Side-chain variants of a minibinder against the 2-O-methyltransferase NoeI

A protein surface that mixes aliphatic side chains with arginine and lysine poses a double problem: a binder must cover the nonpolar groups while leaving the charges paired or solvated. The largely helical N-terminal region of the bacterial 2-O-methyltransferase NoeI is such a surface, addressed here by a 94-residue minibinder. All structures and effects on binding come from computational prediction, not from laboratory measurement.

Target sequence: MPHSRVRKGLRLLTQPSFIAAAIRYKVAAAVEHLDAIRICEPNTLIDAGANKGQFSLAFRSVRPSSTIFAFEPLPDAAGIYEQLFAGDEAVIVARTALADAAGTAEFHVADRQDSSSLLSPGTGQELAFGVRTATVMQVPVRRLDECIDLDQLTSPIFLKVDVQGAELAVFEGCDNLHLIDFIYVELSFVELYEGQPLFYEVIDYLADRGFRVRGIFNQVVTHEFGPTQVDVLFDRTTKTGRS

Starting binder sequence: MDKELEEDYELFASNLKELLLNEYNASADLKMFEDGDDVVIEIHLYSLKNPSGEDDVDLTVRFTEENDSDDFEENEGLEELLDVLKEFEDKMAQ

A model of the two together, with the target as the first chain:
């Protein structure tokens, strides 16, 4: 697309709140997700791998009255998230990673922002994006179903998962996924992180739990592998066709 | 000019002016044009509470299209724009 870089830059600044976040905290609203958010009319966001609040900011521009539960294990990123949403009583932040079991785990802090993960960057990640582990730290890990009583949340519930290869573990950490109305997750066709479940494995897991693909967005194409990742929006088949 | 680019620009310009006015009693004049393959945005920032022109800031931001990377973290034009806006905001908040 012509002028692709300038258009992406300007889209980060199309709302007063986006401009304020960019200027004050160097937080770029995740505007590439606005179309997916607009398909849904959710009242609650669960932002797994919330980082500095890029997705939550975009989400709130579409759903200003929503409640947000954010999970981010990295202290620096979580700190920025907390500042960005300071004073907002409808936003709850937990400094933890989400996975299939509670405890502590090694977290691979990448040399490139937003690529840190419970999984080690593999050969695929290095070849496609040049990302390597810069340091390793211990972070708390929780199950989603132990952090939030989903029965108490205001429907519809939107679960965003961007945990850099550990997406399936987030879902495995939630025995009551059926209470979630929308799932939005980045899935990979190529193993970028060691042991990372791939696109079709996650699709099958969620299909077994009553989720269908509602839309596919934001395909990433790399020189080394061609198409490597997409964002996938799921809704529930039991929503009686109202989606 | 690309219609989608113009729409994004107009939203940016409008929202920047709204932010500056509501938060700092300040404003901006903006102009966007193509220069070859580049997009250029000229920005004049000024205080409405101190109209002397002493606090005015002029900025020219150039966006170049590179052929191989969609790396959102390496947009130099955007980074320069944000740095100047931050300095102006800090000045207006004094």
């Amino acid at each position: 697309m012509p002028h692709s870089r300038v258009r992406k830059g300007l889209r980060l600044l199309t709302q007063p709140s986006f401009i304020a976040a960019a200027i004050r905290y160097k937080v770029a609203a995740a505007v590439e997700h606005l179309d997916a958010i607009r398909i849904c009319e959710p009242n609650t966001l669960i932002d797994a791998g919330a980082n500095k609040g890029q997705f939550s900011l975009a989400f709130r521009s579409v759903r200003p009255s929503s409640t947000i539960f954010a999970f981010e294990p990295l202290p620096d990123a979580a700190g920025i998230y907390e500042q960005l949403f300071a004073g907002d009583e409808a936003v709850i932040v937990a400094r933890t990673a989400l996975a299939d079991a509670a405890g502590t785990a090694e977290f691979h802090v990448a040399d490139r922002q937003d690529s840190s993960s419970l999984l080690s960057p593999g050969t695929g990640q290095e070849l496609a994006f040049g990302v390597r582990t810069a340091t390793v730290m211990q972070v708390p890990v929780r199950r989603l179903d132990e952090c939030i009583d989903l029965d108490q949340l205001t429907s519809p519930i939107f679960l965003k998962v961007d945990v850099q290869g550990a997406e399936l573990a987030v879902f495995e950490g939630c025995d009551n996924l059926h209470l979630i109305d929308f799932i939005y997750v980045e899935l990979s066709f190529v193993e970028l992180y060691e042991g990372q479940p791939l696109f079709y494995e996650v699709i099958d897991y969620l299909a077994d739990r009553g989720f269908r693909v509602r839309g596919i967005f934001n395909q990433v194409v790399t020189h080394e592998f061609g198409p490597t990742q997409v964002d996938v929006l799921f809704d529930r088949t039991t929503k009686t066709g109202r989606s | 000019m690309d219609k989608e680019l113009e729409e994004d620009y107009e939203l940016f310009a409008s929202n920047l002016k709204e932010l500056l006015l509501n938060e700092y009693n300040a404003s901006a004049d903006l102009k966007m044009f193509e220069d070859g393959d580049d997009v250029v945005i000229e920005i004049h920032l000024y205080s409405l509470k101190n109209p002397s022109g002493e606090d005015d800031v002029d900025l020219t931001v150039r966006f170049t299209e590179e052929n191989d990377s969609d790396d959102f973290e390496e947009n130099e034009g955007l980074e320069e724009l944000l740095d100047v806006l931050k300095e102006f905001e800090d000045k207006m908040a004094q």

The binder meets the target through two helices, several strand residues and a loop. Each variant is made from, and compared with, the best design so far, called the incumbent.

The predicted effect of L85S on binding is strongly unfavorable. Leu85, in the binder's second helix, rests against target Ile23, whereas the serine variant cannot be placed reliably on the target. A small polar side chain probably fails to supply the nonpolar cover that this isoleucine needs. The starting design remains the incumbent.

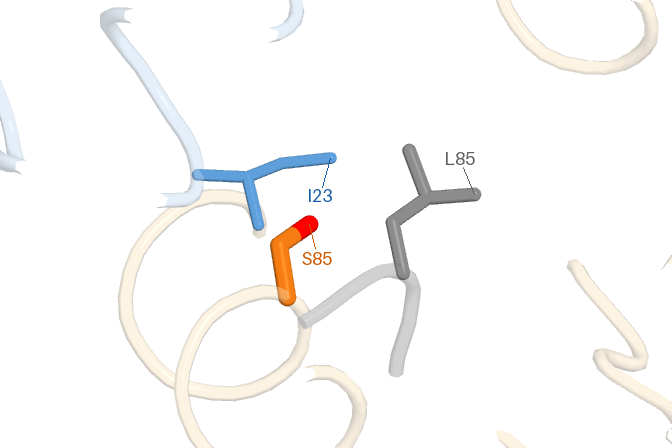
L85S beside target Ile23, with the old side chain in gray, the new one in orange and the target in blue. Throughout, dashed lines are the polar contacts of just the one model drawn; the discussion ignores those that don't recur across predictions.

In the computational screen, L11K is predicted to leave binding about the same, and it is not kept. Leucine and lysine at this first-helix position both lie against target Thr14, suggesting that the methylene groups of lysine can stand in for leucine. Elsewhere, binder Leu82 loses contact with target Lys26.

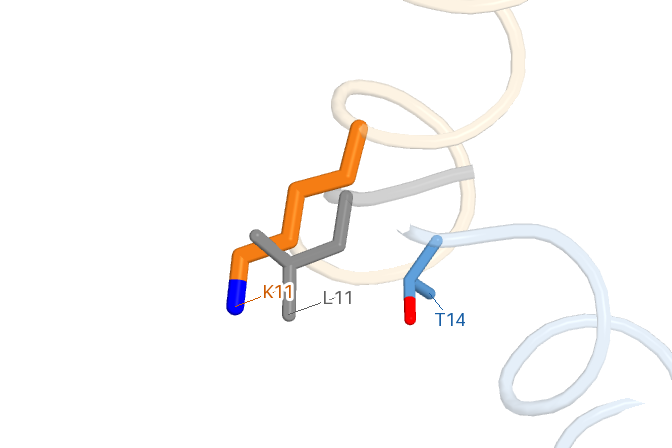
L11K with target Thr14.

D2Q is probably indistinguishable from the incumbent in predicted affinity and is set aside. Binder Asp2 only grazes target Arg7, and glutamine finds no stable partner, so little appears to be at stake. Binder Ser69 gains a backbone hydrogen bond to target Arg5 without evident benefit.

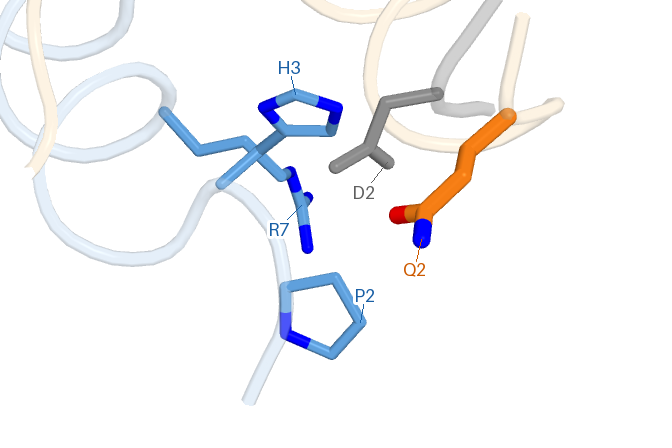
D2Q with target Pro2, His3 and Arg7.

When L11T is introduced, the modelled complex is about as tight as before, and the incumbent stays. Threonine meets target Thr14 just as leucine and lysine do, so binder position 11 seems tolerant of differences in size and polarity.

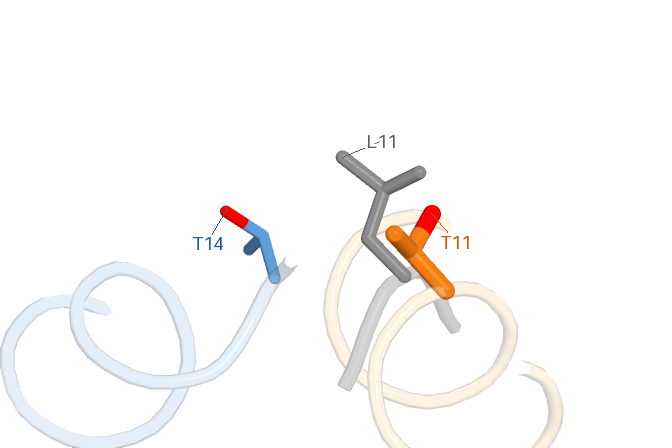
L11T with target Thr14.

E73T leaves the binder's predicted hold essentially as it was and is not adopted. Glu73, in the binder loop, lies near the similarly charged target Asp114, while threonine makes no persistent contact. Any repulsion removed may be weak, as is common between charges screened by water.

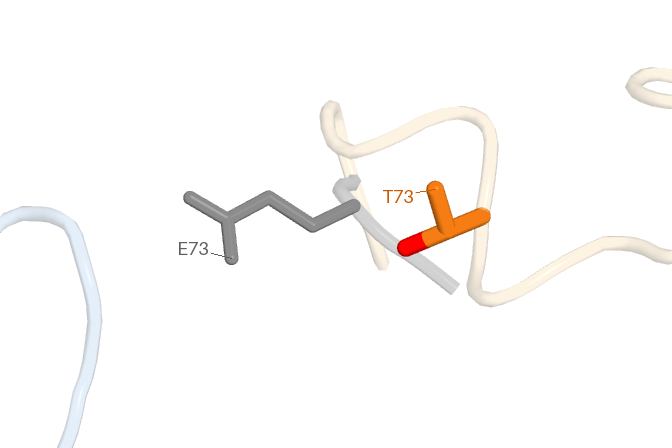
E73T, with the old binder superposed on the new pose and no target residue near enough to draw.

The computed effect of E89V on binding is neutral, so glutamate stays. Binder Glu89 lies along target Arg24 and forms a salt bridge with it, whereas valine merely brushes target Ile23. The bridge may be dispensable because binder Glu23 also pairs with that arginine.

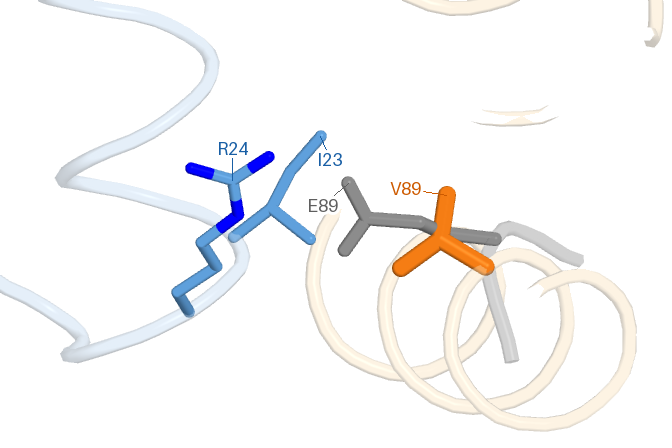
E89V with target Ile23 and Arg24.

D37E is predicted to make no appreciable difference to binding and is not carried forward. Either acid in this binder loop makes only glancing contact with target His3, consistent with a conservative change at the edge of the interface.

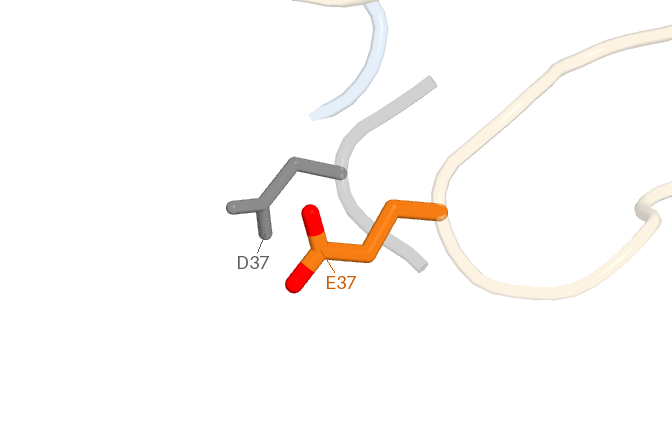
D37E, with no target residue within drawing range.

L19I is expected to bind more loosely than the incumbent and is rejected. Leu19 of the binder's first helix sits against target Ile19 and Ala20, and the variant yields no dependable bound arrangement. Because the two isomers are similarly hydrophobic, shape is the likely cause: isoleucine branches nearer the backbone and may fit this patch, or its own helix, less well.

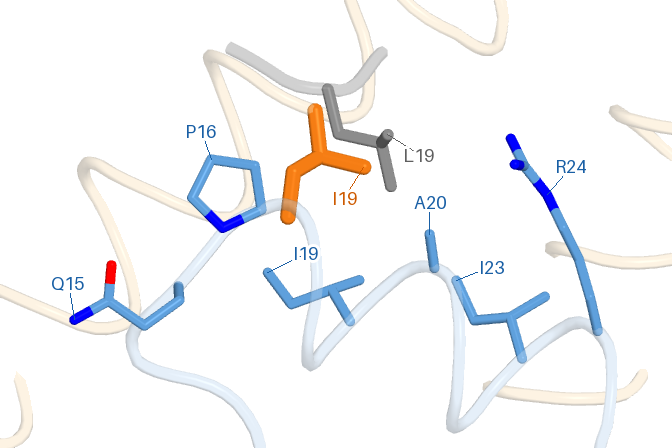
L19I superposed on the earlier design's pose, with target Gln15, Pro16, Ile19, Ala20, Ile23 and Arg24.

When E4R is introduced, the predicted strength of the complex is much the same, and the incumbent stands. Binder Glu4 both touches target Arg7 and forms a salt bridge with it. Arginine keeps the contact but brings like charges together. Tolerance of this reversal suggests that the ion pair contributes little overall.

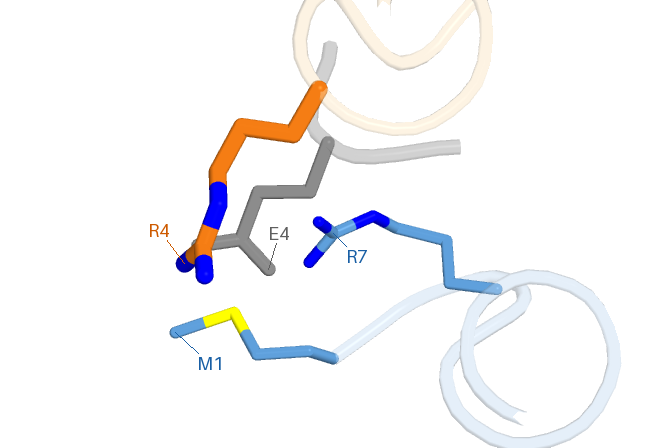
E4R with target Met1 and Arg7.

L5M leaves the computed hold on the target roughly unchanged and is not retained. Leu5, early in the binder's first helix, nestles among target His3, Val6 and Arg7. Methionine keeps the histidine and arginine but loses the valine, while binder Phe63 gains target Gly9 and Leu10 and some contacts farther along the first helix lapse. These gains and losses may offset one another.

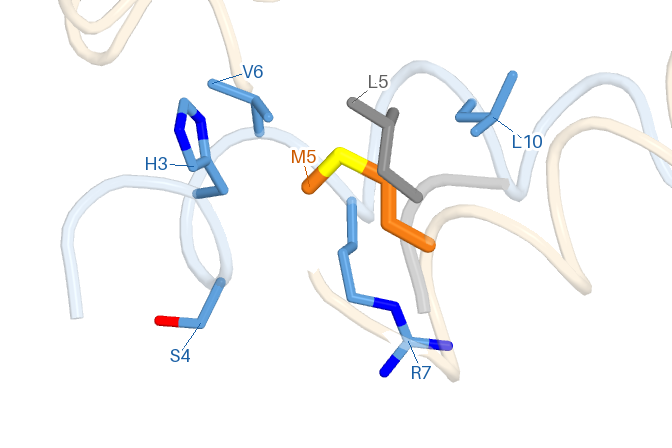
L5M with target His3, Ser4, Val6, Arg7 and Leu10.

The predicted effect of L81M on binding is favorable, and this variant becomes the incumbent. Leucine and methionine at this second-helix position both barely reach target Leu13, and binder Leu82 loses target Lys26, as it does in several neutral variants. The contacts do not explain the improvement.

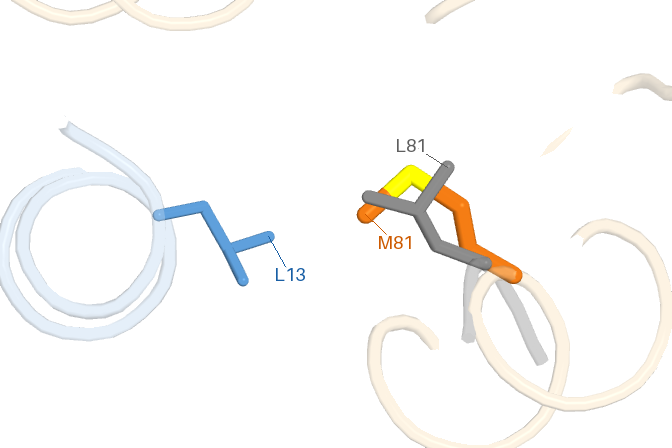
L81M with target Leu13.

E79M, added to the L81M design, is predicted to strengthen binding greatly. Binder Glu79 scarcely meets target Lys26 despite their opposite charges. Methionine settles against that lysine, and binder Leu82 regains its contact with it, although binder Phe72 loses target Ala22. A plausible reading is that the lysine's hydrocarbon stem offers useful nonpolar surface, while binder Asp83 already answers its charge. The incumbent is now L81M+E79M.

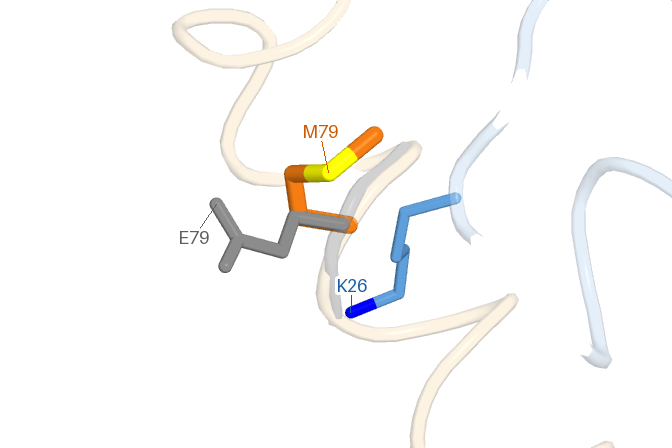
E79M with target Lys26.

L5K is expected to bind far more loosely than this incumbent and is discarded. The contacts of binder Leu5 with target His3, Val6 and Arg7 give way to a marginal touch on target Leu10, and binder Val39 also parts from target Val6. Lysine probably suffers both from lost packing and from placing a positive charge beside an already basic segment.

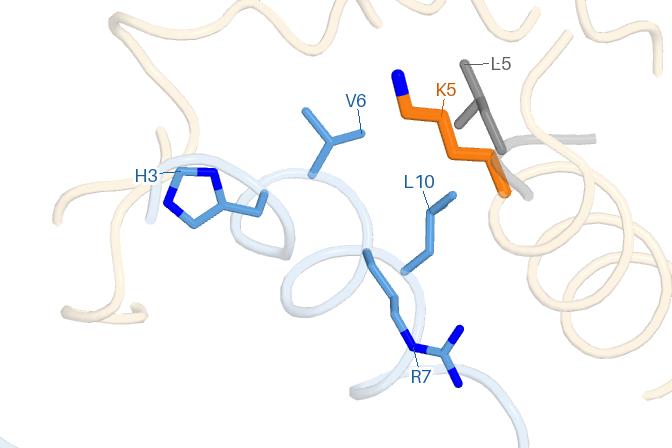
L5K with target His3, Val6, Arg7 and Leu10.

When L5A is introduced, the modelled complex is weaker, and leucine again stays. Alanine reaches target Arg7 but neither His3 nor Val6. With methionine tolerated earlier and lysine more damaging, binder position 5 appears to need a side chain that is both large and nonpolar.

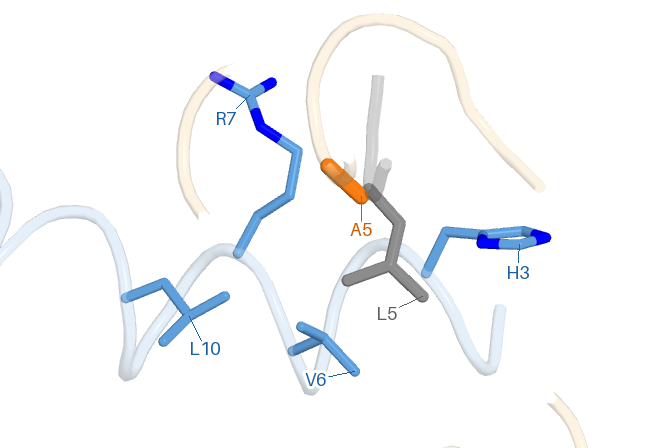
L5A with target His3, Val6, Arg7 and Leu10.

N15G leaves the binder's predicted hold tighter and is adopted. Asn15, in the binder's first helix, hydrogen-bonds to the backbone of target Thr14 and lies against target Gln15 and Pro16, whereas glycine only skims target Pro16 and Ile19. Binder Asp2 gains a salt bridge to target Arg7, and binder Asp8 and Ile41 gain contacts with target Thr14 and Leu10, respectively, although Asp8 loses its bridges to target Arg7 and Arg11. Removing the side chain may let the helix seat itself better, despite the usual cost of glycine in a helix.

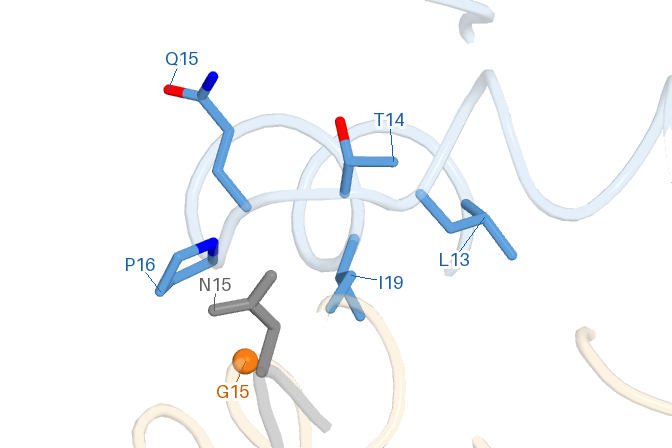
N15G with target Leu13, Thr14, Gln15, Pro16 and Ile19.

The best design overall is L81M+E79M+N15G. It is predicted to bind far better than the starting design, and its interface is modelled with confidence.

Final binder sequence: MDKELEEDYELFASGLKELLLNEYNASADLKMFEDGDDVVIEIHLYSLKNPSGEDDVDLTVRFTEENDSDDFEENEGLMEMLDVLKEFEDKMAQ

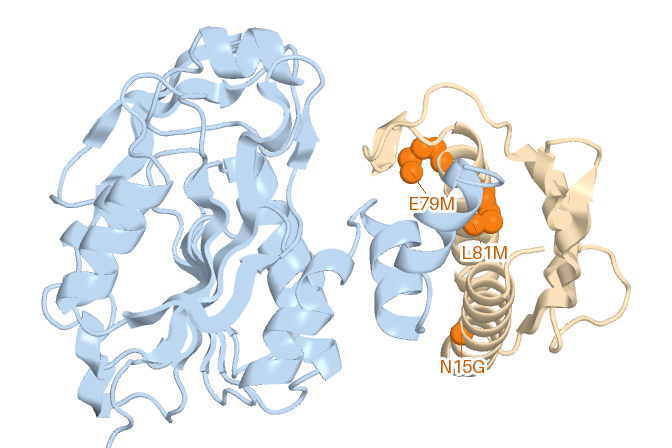
The whole final complex, with the target in pale blue, the binder in pale orange and side chains that differ from the start as orange spheres.

Against this target, the predictions favor well-fitted nonpolar side chains: leucine or methionine at binder position 5 for the patch around target His3 and Arg7, leucine at 19 for target Ile19 and Ala20, leucine at 85 for target Ile23, and methionine at 79 for target Lys26. They also favor methionine at binder position 81 and glycine at 15, for less certain reasons. Binder acids pair with several of the target's basic residues, but the salt bridges from positions 4 and 89 appear individually expendable, and positions 2, 11, 37 and 73 tolerate the mutations tried in the starting design. The changes to avoid, on these predictions, are a positive charge or a short side chain at binder position 5, branching near the backbone at 19, and a small polar residue at 85.